The binder covers a largely helical surface of a Fis family transcriptional regulator from Burkholderiaceae, where hydrophobic patches lie among acidic and basic side chains. All structures and binding outcomes here are computed predictions, with nothing measured experimentally.

Target sequence: MKHWAHRLTQSSRRQRAVKTELLPLPKPIRDVLSLEYHLQLEALRAGVGSLMALQSVMRVAIAAGMLSELGYGKPSTGSLGHYEDAANSAFSSGREGRFRFDDEAFRLFAGLLTNHDAQLEAAPVKVIDGIAKRLERHCRAA

Starting binder: VEYLRRLFKRILRRRRRSFVSFLKFIKKNSPPGPELDELIEEAKEEFKRRMEAKEELMEEAFEELEEEEE

The binder has two helices. Helix 1 runs from the target's Thr20 and Val125, past Asp129 and Glu136, to Leu51 and Met52. Helix 2 returns past Glu36 to Pro28 and Ile29. Every substitution is in the binder, and each variant is compared with its parent, the best design so far.

## Variant 1

The binding prediction for Leu4Ile with Leu39Ile is a loss. Ile4, in helix 1, keeps the target's Thr20 but trades Pro26 and Val125 for Leu25. Ile39, in helix 2, stays on Leu51 and adds Glu96 and Gly97. Hydrophobicity is conserved, so the altered branching may be what matters.

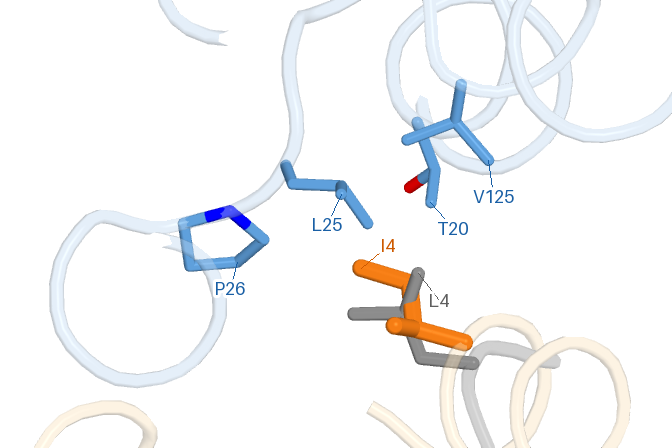
Leu4Ile beside target Thr20, Leu25, Pro26 and Val125, with the old side chain gray, the new one orange and target residues blue. In every panel, a dashed line is a polar contact in that particular model; the text follows the consensus of the predictions, so the two can differ.

## Variant 2

After Leu7His, Arg17Phe, Phe22Asn and Phe47Leu, the binder shows a large loss in predicted affinity. The model cannot place it reliably, so there are no new contacts to read. In the parent, Leu7 lies against the target's Asp129, Arg17 pairs with Glu136, Phe22 covers Leu51 and Gln55, and Phe47 meets Met52. Changing all these at once may remove too much support.

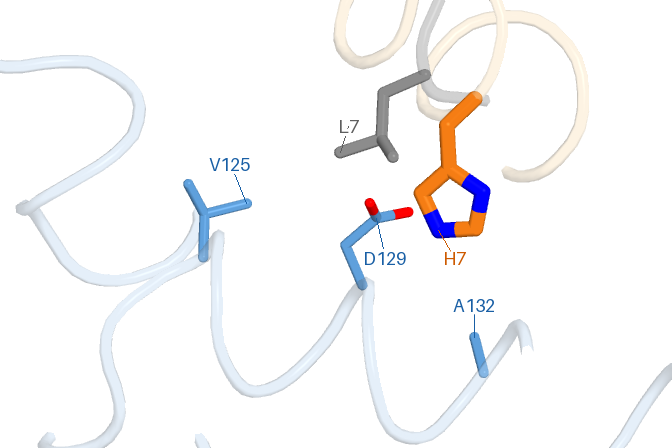
Leu7His near target Val125, Asp129 and Ala132.

## Variant 3

As a result of Arg17Lys and Phe22Thr, predicted affinity falls sharply. Lys17 only grazes the target's Glu136, and the binder's Arg14 also loses its salt bridge there. Thr22 hydrogen-bonds to Gln55 but leaves Leu51, probably a poor exchange for an aromatic ring over a hydrophobic patch.

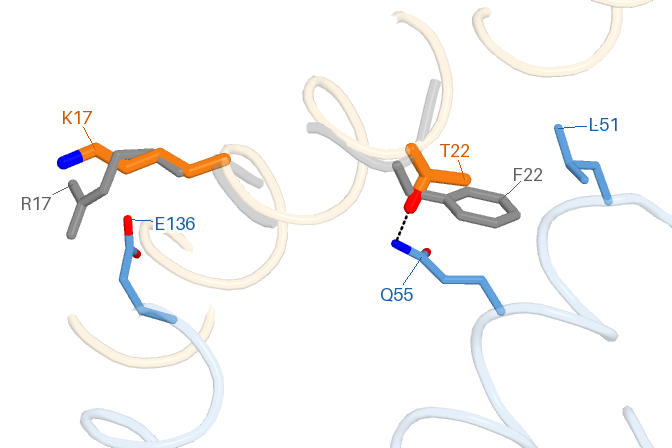
Phe22Thr and Arg17Lys with target Leu51, Gln55 and Glu136.

## Variant 4

For Leu4Asn, Arg10Lys, Arg14His and Glu64Tyr, the prediction is a large loss. Polar Asn4 leaves the target's Thr20, Pro26 and Val125 for Ile29. Lys10 keeps the Asp129 salt bridge but approaches the like-charged Lys133, while His14 holds Glu136 by a hydrogen bond in place of a salt bridge. Tyr64 stays on Pro28. Lost packing at position 4 is a plausible contributor.

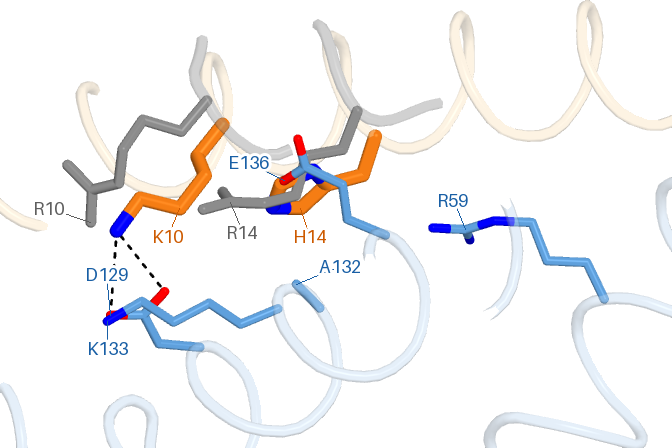
Arg14His and Arg10Lys with target Asp129, Ala132, Lys133 and Glu136.

## Variant 5

With Leu7Ala, Arg15Met, Phe19Tyr and Leu39Gly, the binder is expected to bind far more weakly. No dependable complex emerges. The truncations remove leucines that lay on the target's Asp129 and Leu51, methionine cannot reproduce Arg15's salt bridge to Glu36, and Tyr19 adds a hydroxyl to the ring that covered Met52. Any of these could contribute.

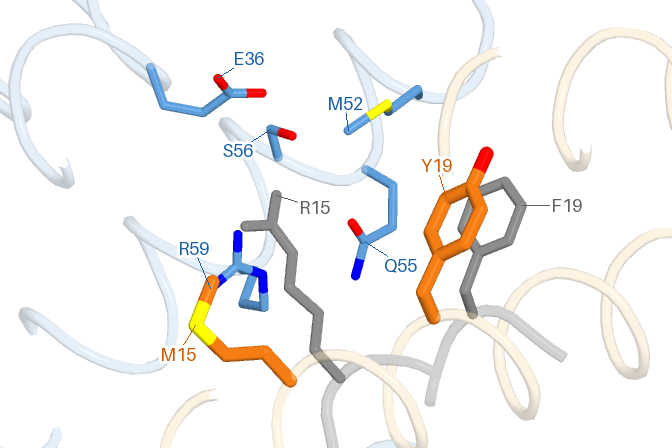
Arg15Met and Phe19Tyr near target Glu36, Met52, Ser56 and Arg59.

## Variant 6

Arg17Lys and Arg50Ile together lower predicted affinity. This time Lys17 preserves the salt bridge to the target's Glu136, and Ile50, in helix 2, meets Met52 as arginine did. The binder's Lys54 stops packing against Glu36, but other contacts appear, so the interface offers no clear explanation.

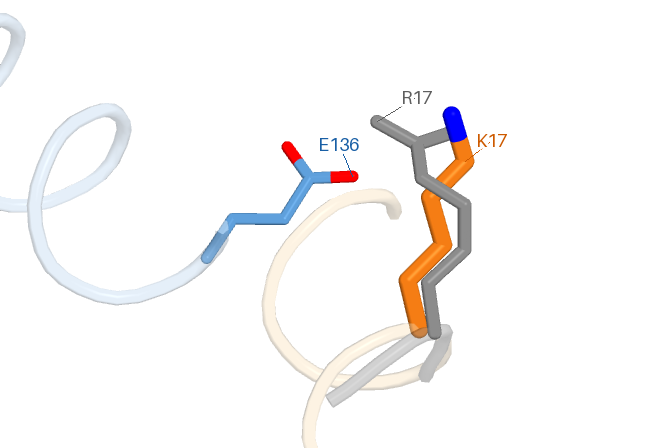
Arg17Lys beside target Glu136.

## Variant 7

The modelled result for Tyr3Met with Arg50Leu is a loss. Met3 keeps the tyrosine's target partners, Thr20, Glu21 and Val125. Leu50 retains Met52 and reaches Glu36, against which the binder's Lys54 no longer packs. Both hydrophobic replacements for Arg50 accompany losses, perhaps because a positive charge suits the neighbourhood of Glu36, though neither comes alone.

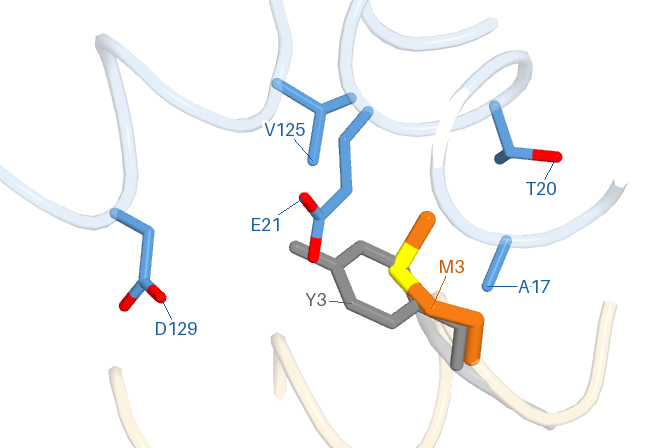
Tyr3Met with target Thr20, Glu21 and Val125.

## Variant 8

After Leu7Phe, Arg14Asp, Phe19Met and Phe25Met, the binder has lower predicted affinity than the parent. Phe7 extends from the target's Asp129 to Leu25, Val125 and Ile128, Met19 adds Gln55 to Met52, and Met25 gives up a marginal contact with Ala142. Asp14 loses the packing on Ala132 and Lys133 and sets a negative charge beside Glu136, which may outweigh the added packing elsewhere.

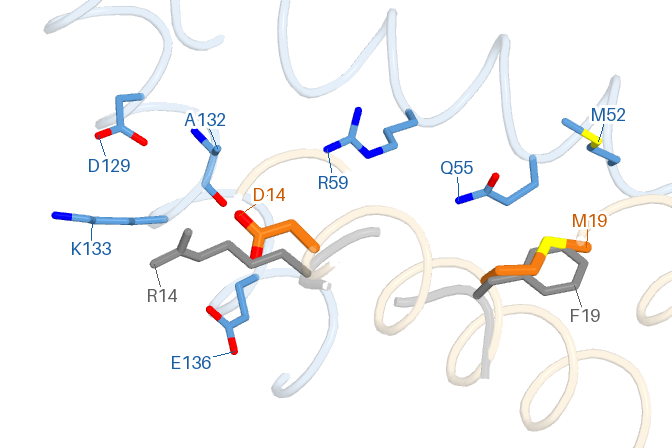
Arg14Asp and Phe19Met with target Met52, Gln55, Ala132, Lys133 and Glu136.

## Variant 9

As a result of Arg15His and Phe47Thr, computed affinity drops steeply. His15 still lies against the target's Arg59 but loses the Glu36 salt bridge and the Ser56 hydrogen bond. Thr47 scarcely reaches Met52. Both side chains seem too short for their predecessors' jobs.

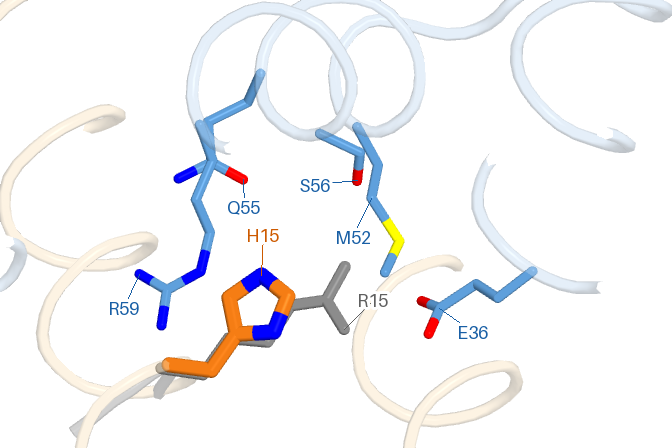
Arg15His with target Glu36, Ser56 and Arg59.

## Variant 10

The prediction for Arg14Lys, Arg17Gly, Ala43Asp and Glu46Asp is a large loss. The binder's position is too uncertain to assign contacts. Both arginines that paired with the target's Glu136 are replaced, and glycine may loosen helix 1. In helix 2, Asp43 puts a charge where alanine met Leu51, and Asp46 shortens the side chain that hydrogen-bonded to Ser50.

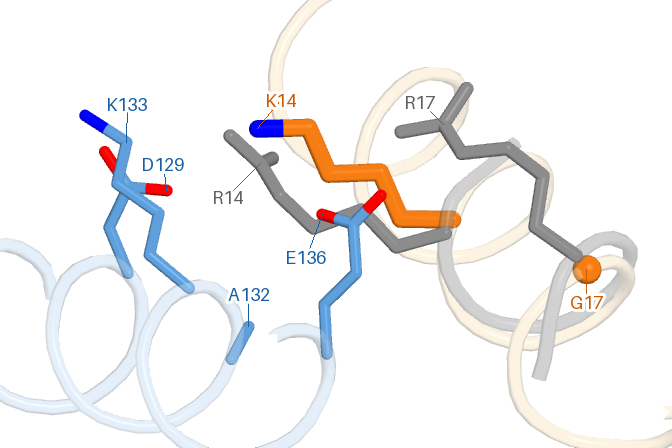
Arg14Lys and Arg17Gly near target Ala132, Lys133 and Glu136.

## Variant 11

With Arg15Ile, Phe22Trp, Glu46Lys and Met58Phe, the binder is predicted to fall far below the parent in affinity. Trp22 adds the target's Leu54, and Phe58 keeps Ile29, Val32 and Leu33. However, Ile15 retains only Arg59, Lys46 loses the Ser50 hydrogen bond and Met52 contact, and the binder's Lys54 loses its salt bridge to Glu36. The larger rings apparently cannot make up for these missing interactions.

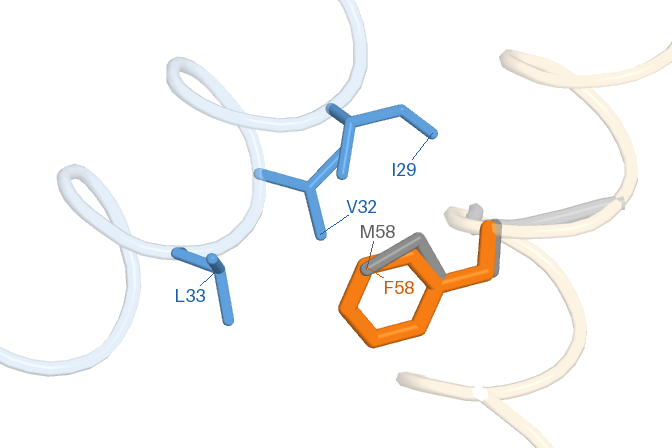
Met58Phe against target Ile29, Val32 and Leu33.

## Variant 12

Arg15Thr and Arg17His reduce predicted affinity. Thr15 gives up the target's Glu36 and Ser56 and only brushes Arg59. His17 stays on Glu136, with a hydrogen bond replacing the salt bridge. Removing a positive partner from each glutamate is a likely cause, though the two effects cannot be separated.

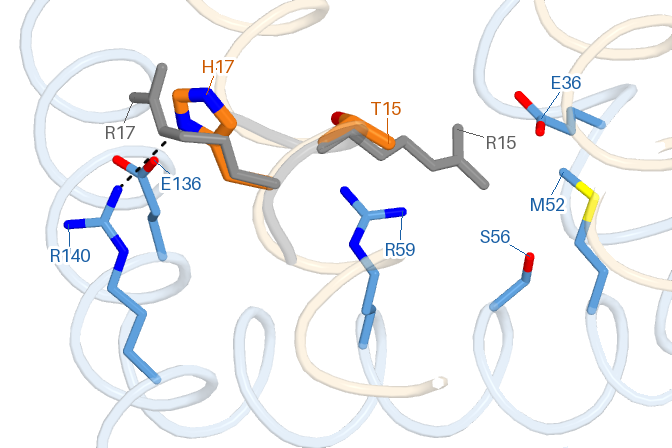
Arg15Thr and Arg17His with target Glu36, Ser56, Arg59 and Glu136.

## Variant 13

The binding prediction for Phe47Tyr with Lys54Met is a gain. Tyr47 keeps an aromatic ring on the target's Met52. Met54 surrenders the salt bridge to Glu36 but still packs against it and reaches Leu33, so a flexible nonpolar chain may suit this edge of the hydrophobic patch. The binder's Phe19 also gains Gln55, while Arg15 loses its hydrogen bond to Ser56. Neither substitution can be credited alone, and both pass into the new parent.

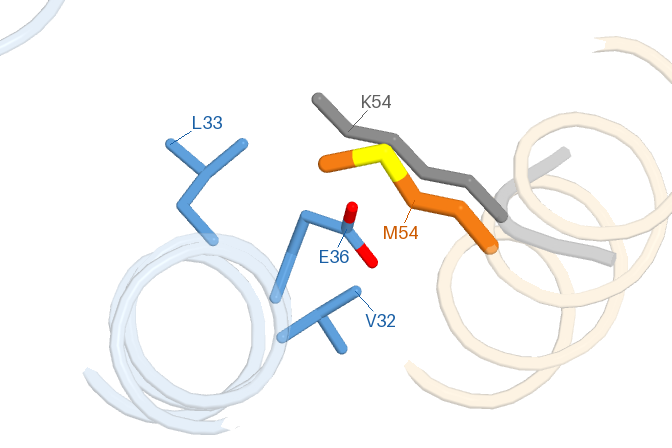
Lys54Met with target Val32, Leu33 and Glu36.

## Variant 14

After Leu4Ala, Arg10Met, Arg15Tyr and Leu23Ile, the binder shows a large loss in modelled affinity. Ala4 falls away from the target's Thr20, Pro26, Ile29 and Val125, and the neighbouring Tyr3 loses Glu21. Met10 touches Asp129 without a salt bridge, Tyr15 rests on Arg59, and position 23 remains marginal to Leu51. The start of helix 1 appears to lose much of its hold.

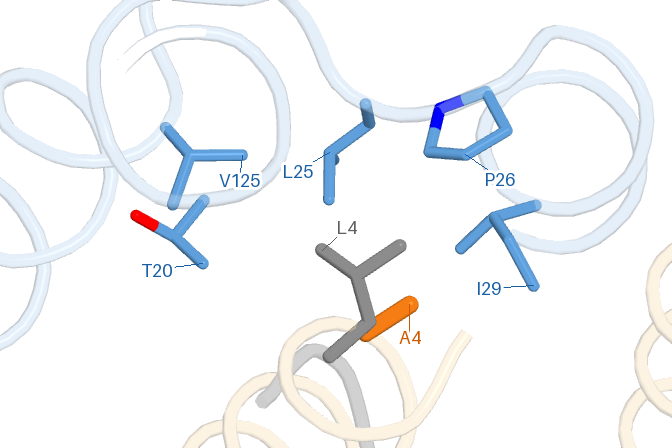
Leu4Ala near target Thr20, Pro26, Ile29 and Val125.

## Variant 15

As a result of Arg14Ala, Ala43Gly, Leu57Lys and Ala61Ile, predicted affinity increases. Ala14 loses the salt bridge to the target's Glu136 but packs against Ala132, Leu135 and Glu136. The binder's Leu7 gains Ile128 and Arg10 gains Ala132, as though helix 1 settles closer, while Arg10, Arg13 and Arg17 provide salt bridges to Glu136.

In helix 2, Gly43 leaves Leu51, Lys57 only skims Val32, and Ile61 offers Pro28 a larger hydrophobic partner. Which substitution drives the gain is unresolved, and all four are carried forward.

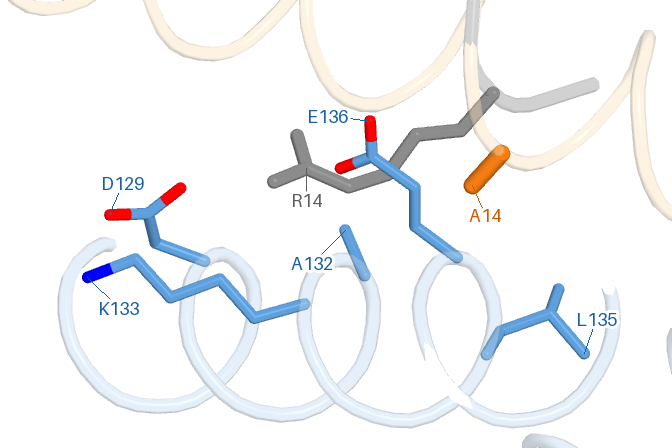
Arg14Ala with target Ala132, Lys133, Leu135 and Glu136.

## Variant 16

For Tyr3Phe, Arg13Met, Phe19Tyr and Met58Arg, the prediction is a large loss. Phe3 and Tyr19 keep their predecessors' partners. Met13 loses the salt bridge to the target's Glu136, as does the unchanged Arg10, and Arg58 leaves Ile29 and Val32. Removing charge from an acidic site while adding it at a hydrophobic one plausibly explains the drop.

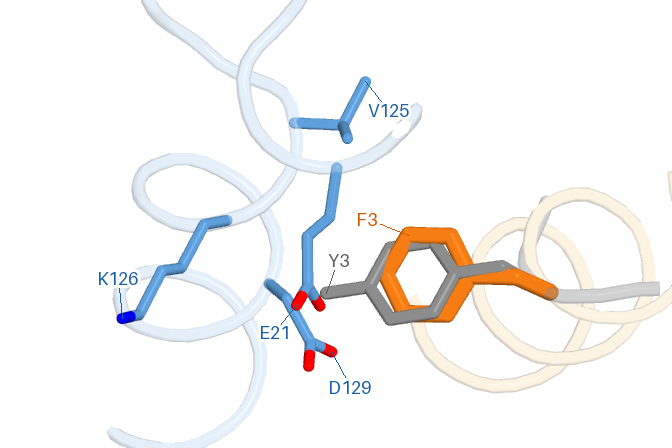
Tyr3Phe with target Glu21 and Val125.

## Variant 17

With Ser18Arg, Phe19Met, Leu23Tyr and Ile26Ala, the binder is expected to bind much more weakly than the parent. Arg18 exchanges a hydrogen bond to the target's Gln55 for contact with Cys139 and the positively charged Arg59. Met19 loses Met52 and Ala26 loses Phe91, although Tyr23 now packs on Leu51. The binder's Arg17 also loses its Glu136 salt bridge, so the damage is probably distributed.

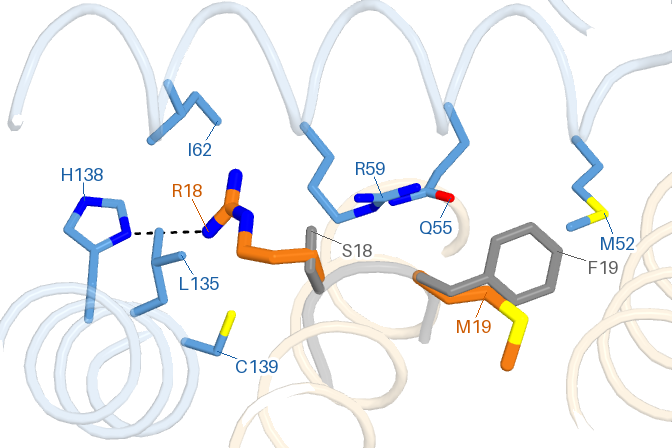
Ser18Arg and Phe19Met with target Met52, Gln55, Arg59 and Cys139.

## What the target wants

The best design is variant 15, which adds Arg14Ala, Ala43Gly, Leu57Lys and Ala61Ile to Phe47Tyr and Lys54Met. It is predicted to bind better than the starting design, with a confidently modelled interface.

Final binder: VEYLRRLFKRILRARRRSFVSFLKFIKKNSPPGPELDELIEEGKEEYKRRMEAMEEKMEEIFEELEEEEE

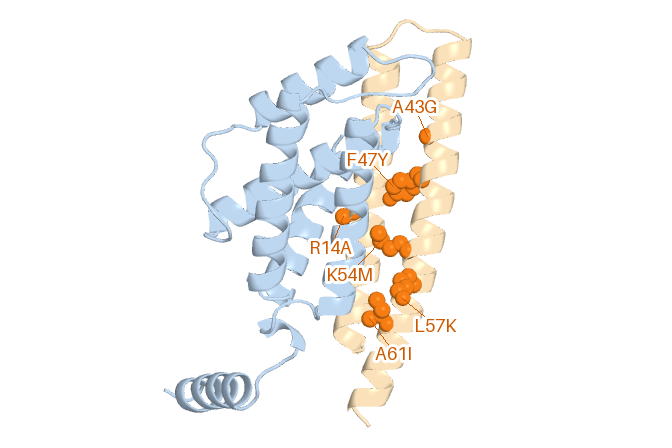
The final complex, with the target pale blue, the binder pale orange and side chains that differ from the start as orange spheres.

Because substitutions always come in groups, preferences at single positions are inferences. The predictions favor hydrophobic cover in three areas. The binder's Tyr3, Leu4 and Leu7 gather around the target's Val125. Phe19, Phe22, Leu39 and Tyr47 cover Leu51 and Met52, with Ile26 on Phe91. Met54, Met58, Ile61 and Phe62 line the stretch from Pro28 to Val32.

They also favor binder arginines at 10, 13 and 17, facing the target's Asp129 and Glu136, and at 15, within reach of Glu36. Every variant replacing one of these fares worse. Ser18 and Glu46 supply hydrogen bonds to Gln55 and Ser50. Some salt bridges are dispensable, since the best design has a small alanine at 14 and a nonpolar methionine at 54.

The predictions argue against an acid beside the target's Glu136, a charge at binder position 58, a bulky base at 18 near Arg59, and small or polar replacements for the binder's Leu4, Leu7 and Phe22.